# Fitting a nanobody to a Pirellulaceae phosphohistidine phosphatase

How do you hold on to a patch of protein that offers almost no charge? That is the problem at this site on a phosphohistidine phosphatase from Pirellulaceae. Its helical part presents proline, isoleucine and valine interspersed with serines, and the loops alongside add both greasy and polar groups. A binder has to cover the hydrocarbon without stranding polar atoms away from water.

Here is the target: MHRQTDGSGRFDETTLHSLHLLDGRPMDSRLILMRHAKSSHGDPSLSDHQRPLNPRGQRDSPRMARWLVENDLQPEIVLSSTSQRTRETLDLMLPELGEAPEIHFLDSLYLSNVESILWTISSEHRSYKQVMVLGHNPGISIVASVLSGQVIQMPTAAIAVIAAETDALESDSRAHWLEELDPHTPCRLTTFVTPKGLDSHQ

And here is our starting nanobody: QVQLQESGGGLVQAGGSLRLSCAASGNTDAIKITGWYRQAPGKEREFVAAIGSNGDTLYADSVKGRFTISRDNAKNTVYLQMNSLKPEDTAVYYCASLWNGYWGQGTQVTVSS

The two are predicted to dock like this:
């Protein structure tokens, strides 16, 4: 990886100017919930954990990564299930992400329930500001629903972006809301996108 | 506070149907999402279905197409219609407020072969 700075430390000053944007993104944590892309059922000898992506999932994965970058939602860390289909989804996304995220493959995210997913986020986010979770239904849809307060059905490769409600939190609390993530945390859905939804926007 | 009361459980033969009810009382304005979970002996509690205040629904894959969740806002009641029941559907069924963490006491469903 090439250094992006001239060694003077001026890169940090450029980053600080960028952080004066009034949209709140540089100061607020984002939770990016993603369901793996479409998988294959074509080989009955494979276990569920081993099922790979199908051709649709292979096409959708990089599209969703490009959408993340285009919308300033590039993950700094990815917490992923260990299944083949989540690994393949992430592998296909990585070339499209501008900077490689820190990646953790966690068995606790494989077909896990809501409580396990929330605990994993609180325990493993490593204080990053843009945290992606790559998982499975129904757990990933339930987490999105509980945190947003509205029912969200997540099709394959869907992305739901959750942020703290700015009106409900003082500035000191917004930076750390992922550390105390639970159903009472005041947060909202900021964006929901699917591969099919991208087809409708030209 | 919110109280949730399940009813409608019982013994049914495989292929049969049951309708569970979840009546809510108390401060029901705080309830945004109501759901059903089930727990078979020796197993972890698992998600079955959920319904939002606007009527949108979410189902576990194992029950999709066989179970239907619905609501009657006038009665503050959520229903789970369970069709084509299988012995593996045998469990205690719990109604829950997913956002607030309130749980009912549970109702037993037993599906005999």

Every structure I describe is computed, and every effect on binding comes from a calculation on the interface rather than an experiment. Numbering runs sequentially along each chain, with no antibody scheme.

At the outset, the nanobody's Ile33 in CDR1 rests on the target's Ser145, and its framework Phe47 covers Pro138 and Ile142. In CDR2, Asp56 meets the target's Val151, with Leu58 nearby, while CDR3 brings Leu98 and Trp99 against the target's Val146. Each variant is built on the best design so far, which I call the parent.

## L58D

We begin with L58D. The binder's Leu58, in CDR2, lies against the target's Ser141, Ile142 and Gln153.

This mutation is predicted to hurt binding badly. No reliable pose emerges, so there are no new contacts to read. Aspartate branches much as leucine does, but it probably pays heavily to shed water beside an isoleucine. We keep the parent.

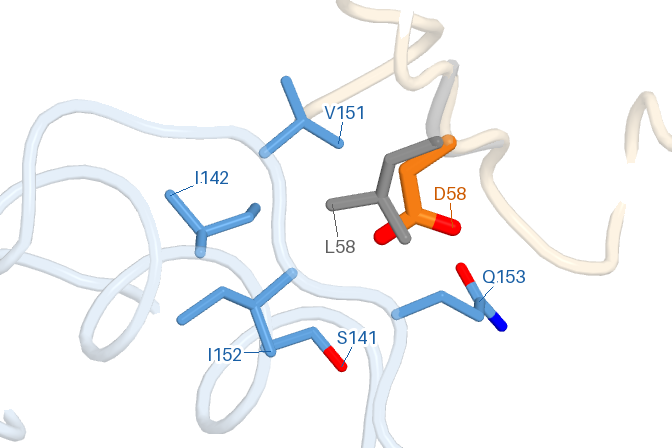
L58D laid onto the parent's pose near the target's Ser141, Ile142 and Gln153, with the old side chain gray, the new one orange and target residues blue. In every panel, a dashed line is a polar contact in that particular model; a bond that most other predictions lack is treated as absent in the text.

## L98Y

Now take L98Y, in CDR3, where the binder's leucine presses on the target's Val146.

After this mutation, the binder is expected to show a large loss in affinity relative to the parent. The model cannot place it with confidence. Perhaps a long, rigid ring fits poorly where a compact aliphatic group sits. Leu98 stays.

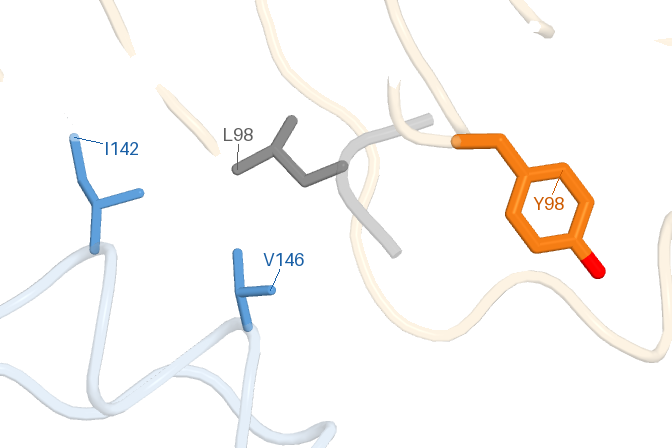
L98Y superimposed on the parent's pose, beside the target's Ile142 and Val146.

## L58D and N100T

Here L58D is paired with N100T. The binder's Leu58 covers the target's Ser141, Ile142 and Gln153, while Asn100 in CDR3 only grazes His184.

By the model's reckoning, this variant is a far weaker binder than the parent, with no dependable pose. L58D alone does much the same, so we learn little about Thr100. Neither mutation is kept.

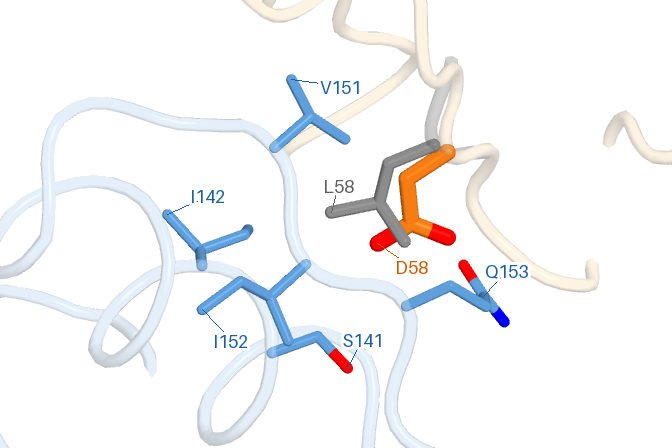
L58D from the double variant, placed in the parent's pose near the target's Ser141, Ile142 and Gln153.

## L58Y and L98G

This variant combines L58Y with L98G, replacing the leucines that contact the target's Ile142 and Val146, respectively.

The calculation has the pair hurting binding severely, and the pose becomes uncertain. Tyrosine may crowd its surroundings, while glycine removes a side chain and may loosen CDR3. We cannot divide the blame, and both are dropped.

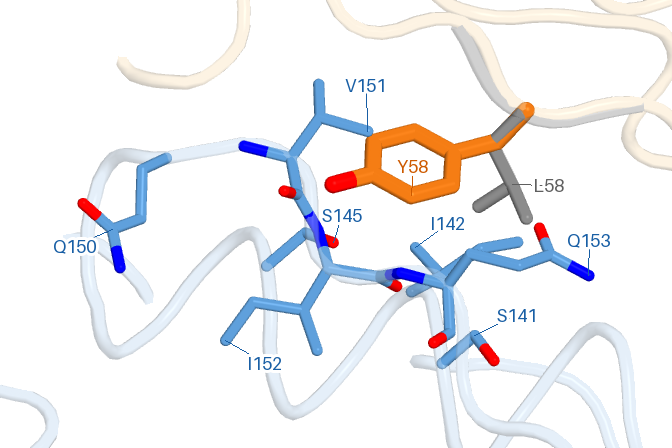
L58Y overlaid on the parent's pose, with the target's Ser141, Ile142, Ser145 and Gln153 among its neighbors.

## W99T

Next is W99T. The binder's Trp99, in CDR3, spreads across the target's Val146, Leu147 and Pro183.

After W99T, the model expects a gain in affinity over the parent. Thr99 gives up the packing on Leu147 and Pro183, but keeps Val146 and makes a backbone hydrogen bond to the target's His184. My inference is that losing the bulky ring lets the loop settle where its main chain can bond. This variant becomes the parent.

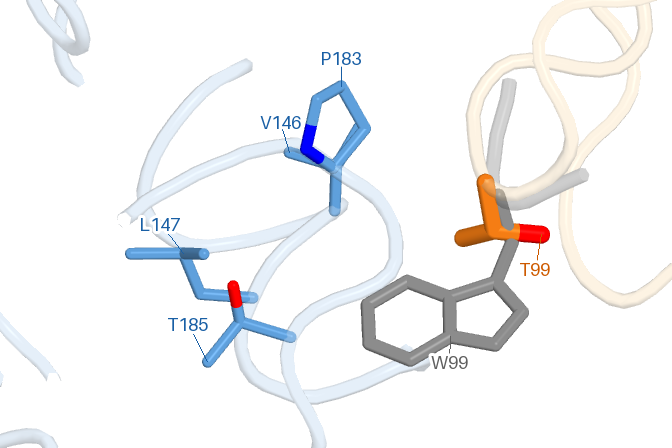
W99T with the target's Val146, Leu147, Pro183 and Thr185.

## L58P and L98M

Consider L58P together with L98M. The binder's Leu58 still lies on the target's Ser141, Ile142 and Gln153, whereas Leu98 now only brushes Ile142, Val146 and Pro183.

This variant is computed to be a much weaker binder than the parent, and it finds no convincing placement. Proline removes a backbone NH and could distort the strand, while methionine is more flexible than leucine. Either might contribute, and we keep neither.

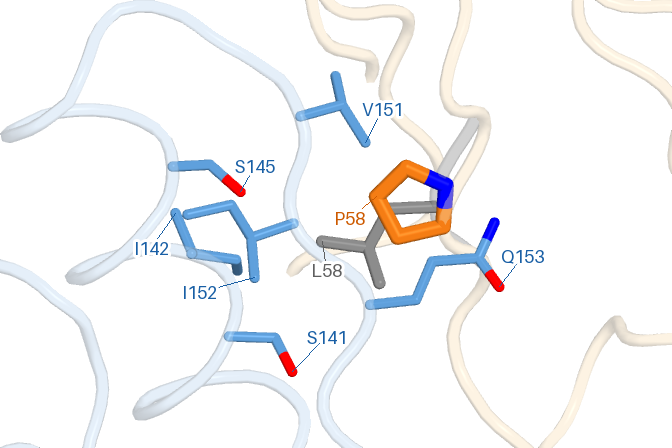
L58P set into the parent's pose near the target's Ser141, Ile142, Ser145 and Gln153.

## L58D and T99Y

Now L58D comes with T99Y. Along with Leu58's packing around the target's Ile142, this involves Thr99, which touches Val146 and bonds through its backbone to His184.

Together they are predicted to hurt binding greatly, leaving no trustworthy pose. It is tempting to blame another aromatic ring at position 99, but L58D could account for the loss by itself. The parent stands.

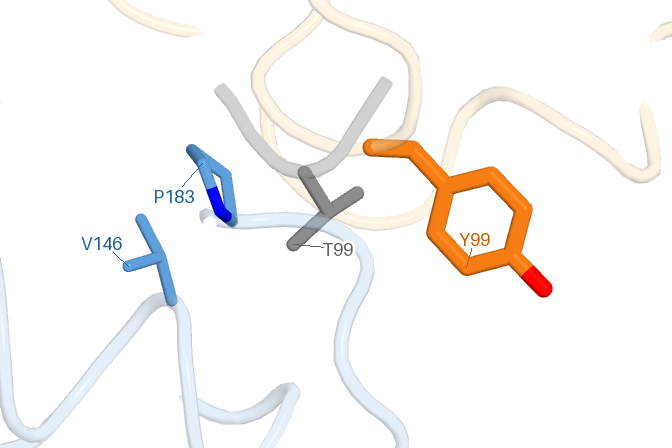
T99Y laid onto the parent's pose, next to the target's Val146 and Pro183.

## T99S

T99S removes just a methyl group from the binder residue that contacts the target's Val146 and hydrogen-bonds to His184.

After this mutation, the binder is expected to lose affinity relative to the parent. Ser99 retains the backbone bond but no longer packs against Val146. So the position seems to need enough side chain to reach that valine. We stay with threonine.

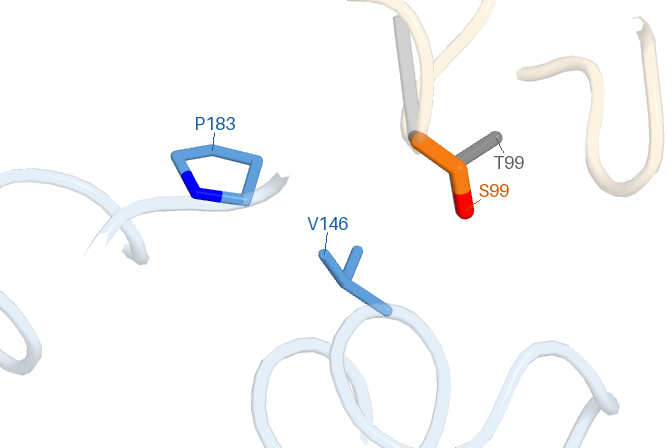
T99S beside the target's Val146 and Pro183.

## G52W and L98H

Here we have G52W in CDR2 and L98H in CDR3. The binder's Gly52 just skims the target's Val151, and Leu98 lightly touches Ile142, Val146 and Pro183.

By the model's reckoning, this variant binds far more weakly than the parent, and its position is unresolved. Tryptophan may need room that is not there, or histidine may be too polar for these hydrophobic neighbors. Both are set aside.

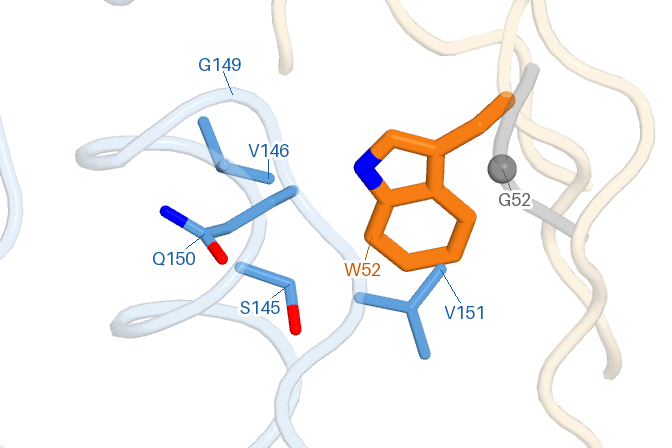
G52W with the target's Ser145, Val146, Gly149, Gln150 and Val151.

## A30S

A30S adds a hydroxyl in CDR1, where the binder's alanine has no persistent contact with the target.

This mutation is predicted to help binding. Ser30 makes no lasting contact either, so the contacts do not explain the gain, though an effect on loop shape is conceivable. We carry A30S forward alongside W99T.

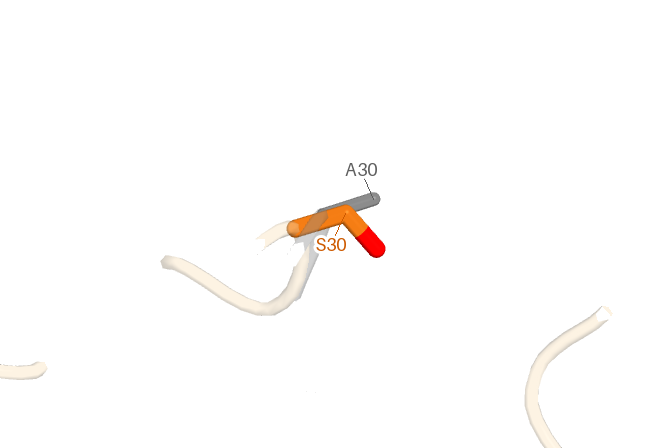
A30S, with no target residue close enough to be drawn.

## L58A

L58A trims the binder's side chain that lies over the target's Ser141, Ile142 and Gln153 down to a methyl group.

After L58A, the model expects a steep loss in affinity relative to the parent, and offers no secure pose. Alanine brings no charge, so the trouble with Asp58 is probably more than electrostatic. Both substitutions remove hydrocarbon that seems necessary to cover this patch. Leucine stays.

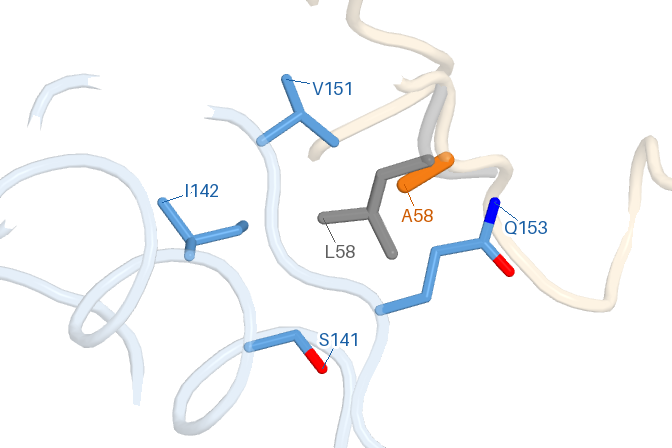
L58A superimposed on the parent's pose near the target's Ser141, Ile142, Val151 and Gln153.

## L58A and G101D

This variant joins L58A to G101D. The binder's Leu58 sits on the patch around the target's Ile142, and Gly101 in CDR3 makes only glancing contact with His184.

It is modelled as a far weaker binder than the parent, again without a settled pose. Asp101 evidently does not make up for the missing leucine, but its own effect is hidden. We retain neither.

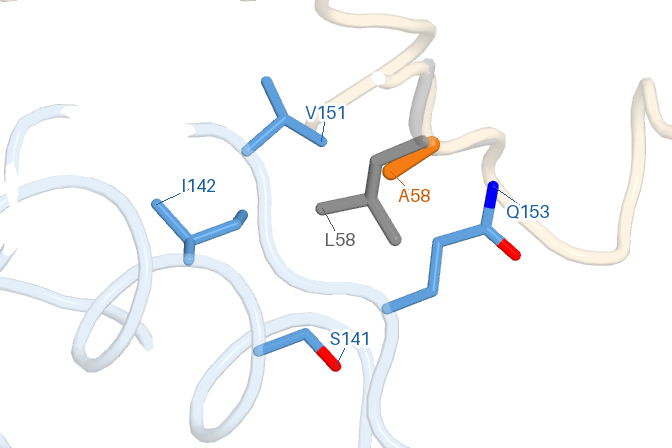
L58A from the double variant, overlaid on the parent's pose near the target's Ser141, Ile142, Val151 and Gln153.

## K32P

With K32P we turn to CDR1, where the binder's lysine only just reaches the target's Gly149.

The prediction is that this hurts binding greatly, and no credible pose remains. Losing so light a contact hardly explains that. Proline may instead bend the backbone and displace the binder's neighboring Ile33. Lys32 is kept.

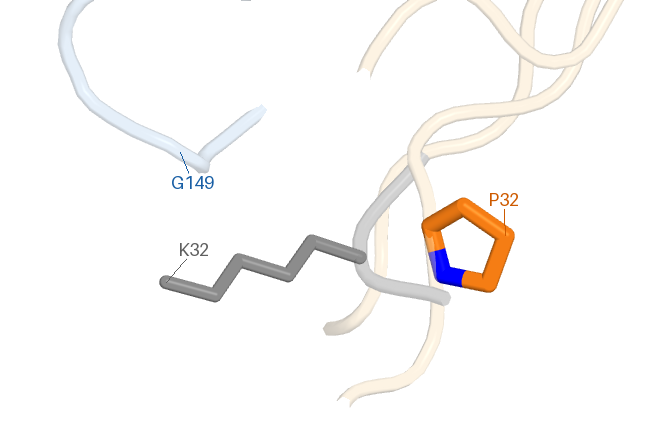
K32P beside the target's Gly149.

## S53R and T99Q

Now we combine S53R with T99Q. The binder's Ser53, in CDR2, has no regular partner on the target, while Thr99 has its Val146 packing and its backbone bond to His184.

After these mutations, the binder is predicted to gain affinity over the parent. Gln99 preserves both interactions and adds a hydrogen bond to the backbone of Val146, while Arg53 makes no consistent contact. Glutamine plausibly suits this spot because its methylenes can pack while its amide reaches the main chain. Still, neither mutation is tested alone, so the credit belongs to the pair, and both go forward.

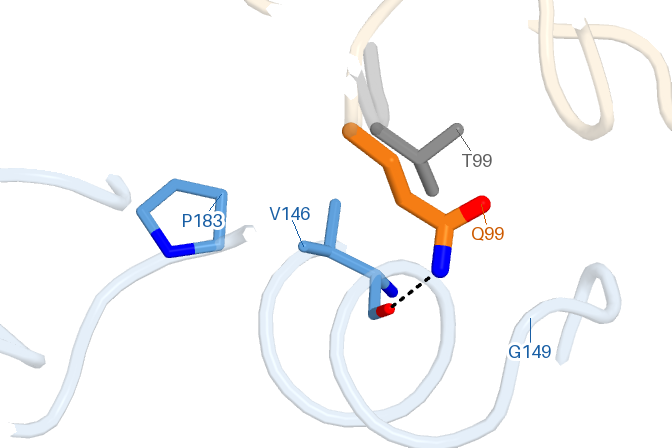
T99Q with the target's Val146, Gly149 and Pro183.

## I51L

I51L moves a branch point in CDR2, where the binder's isoleucine lightly touches the target's Val151.

By the model's reckoning, this variant is a weaker binder than the parent. Leu51 touches Val151 just as lightly, so the contacts give no explanation. Isoleucine's beta branch may better support the strand, and we keep it.

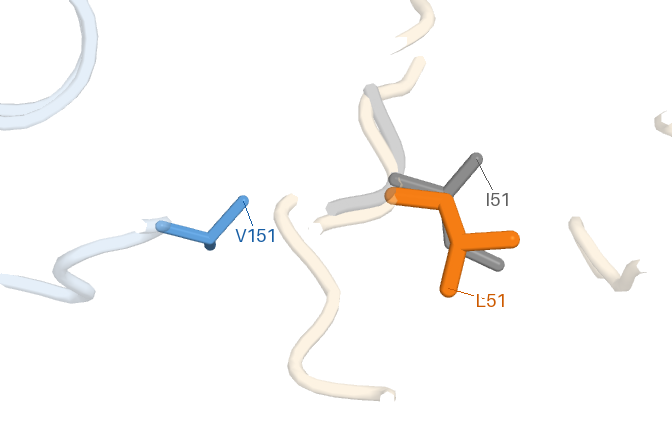
I51L next to the target's Val151.

## The resulting design

The best design overall carries A30S, S53R and W99Q. It is predicted to bind far better than the start, with moderate confidence in the modelled interface.

Its sequence is: QVQLQESGGGLVQAGGSLRLSCAASGNTDSIKITGWYRQAPGKEREFVAAIGRNGDTLYADSVKGRFTISRDNAKNTVYLQMNSLKPEDTAVYYCASLQNGYWGQGTQVTVSS

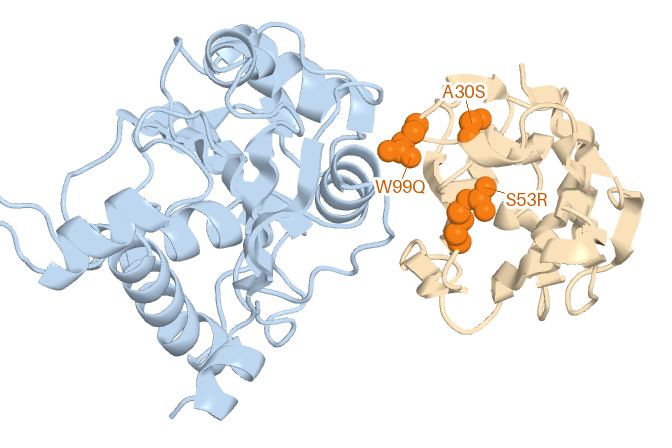
The whole final complex, with the target pale blue, the binder pale orange and side chains that differ from the start as orange spheres.

## What this target wants

The predictions favor hydrophobic cover for the target's helical face. The binder's Phe47 lies on Pro138 and Ile142, Leu58 on Ser141 and Ile142, and Leu98 on Val146. Its Ile33 spans the target's Ser145, Gly149, Gln150 and Val151, and Asp56 also meets Val151. Of these binder positions, only 58 and 98 are varied, and every variant that replaces either leucine fares far worse, though often with another mutation present.

Around that core, the predictions favor hydrogen bonds involving the main chain, from the binder's Thr57 to the target's Gln153, and from Gln99 and Asn100 to His184. Position 99 seems to want a medium-sized side chain that still reaches Val146, such as threonine or, tested alongside Arg53, glutamine. Ser30 is favored for reasons the contacts do not reveal.

What the predictions advise against is shrinking or charging position 58, putting tyrosine at 98, returning to tryptophan or trimming to serine at 99, placing proline at 32, and exchanging Ile51 for leucine.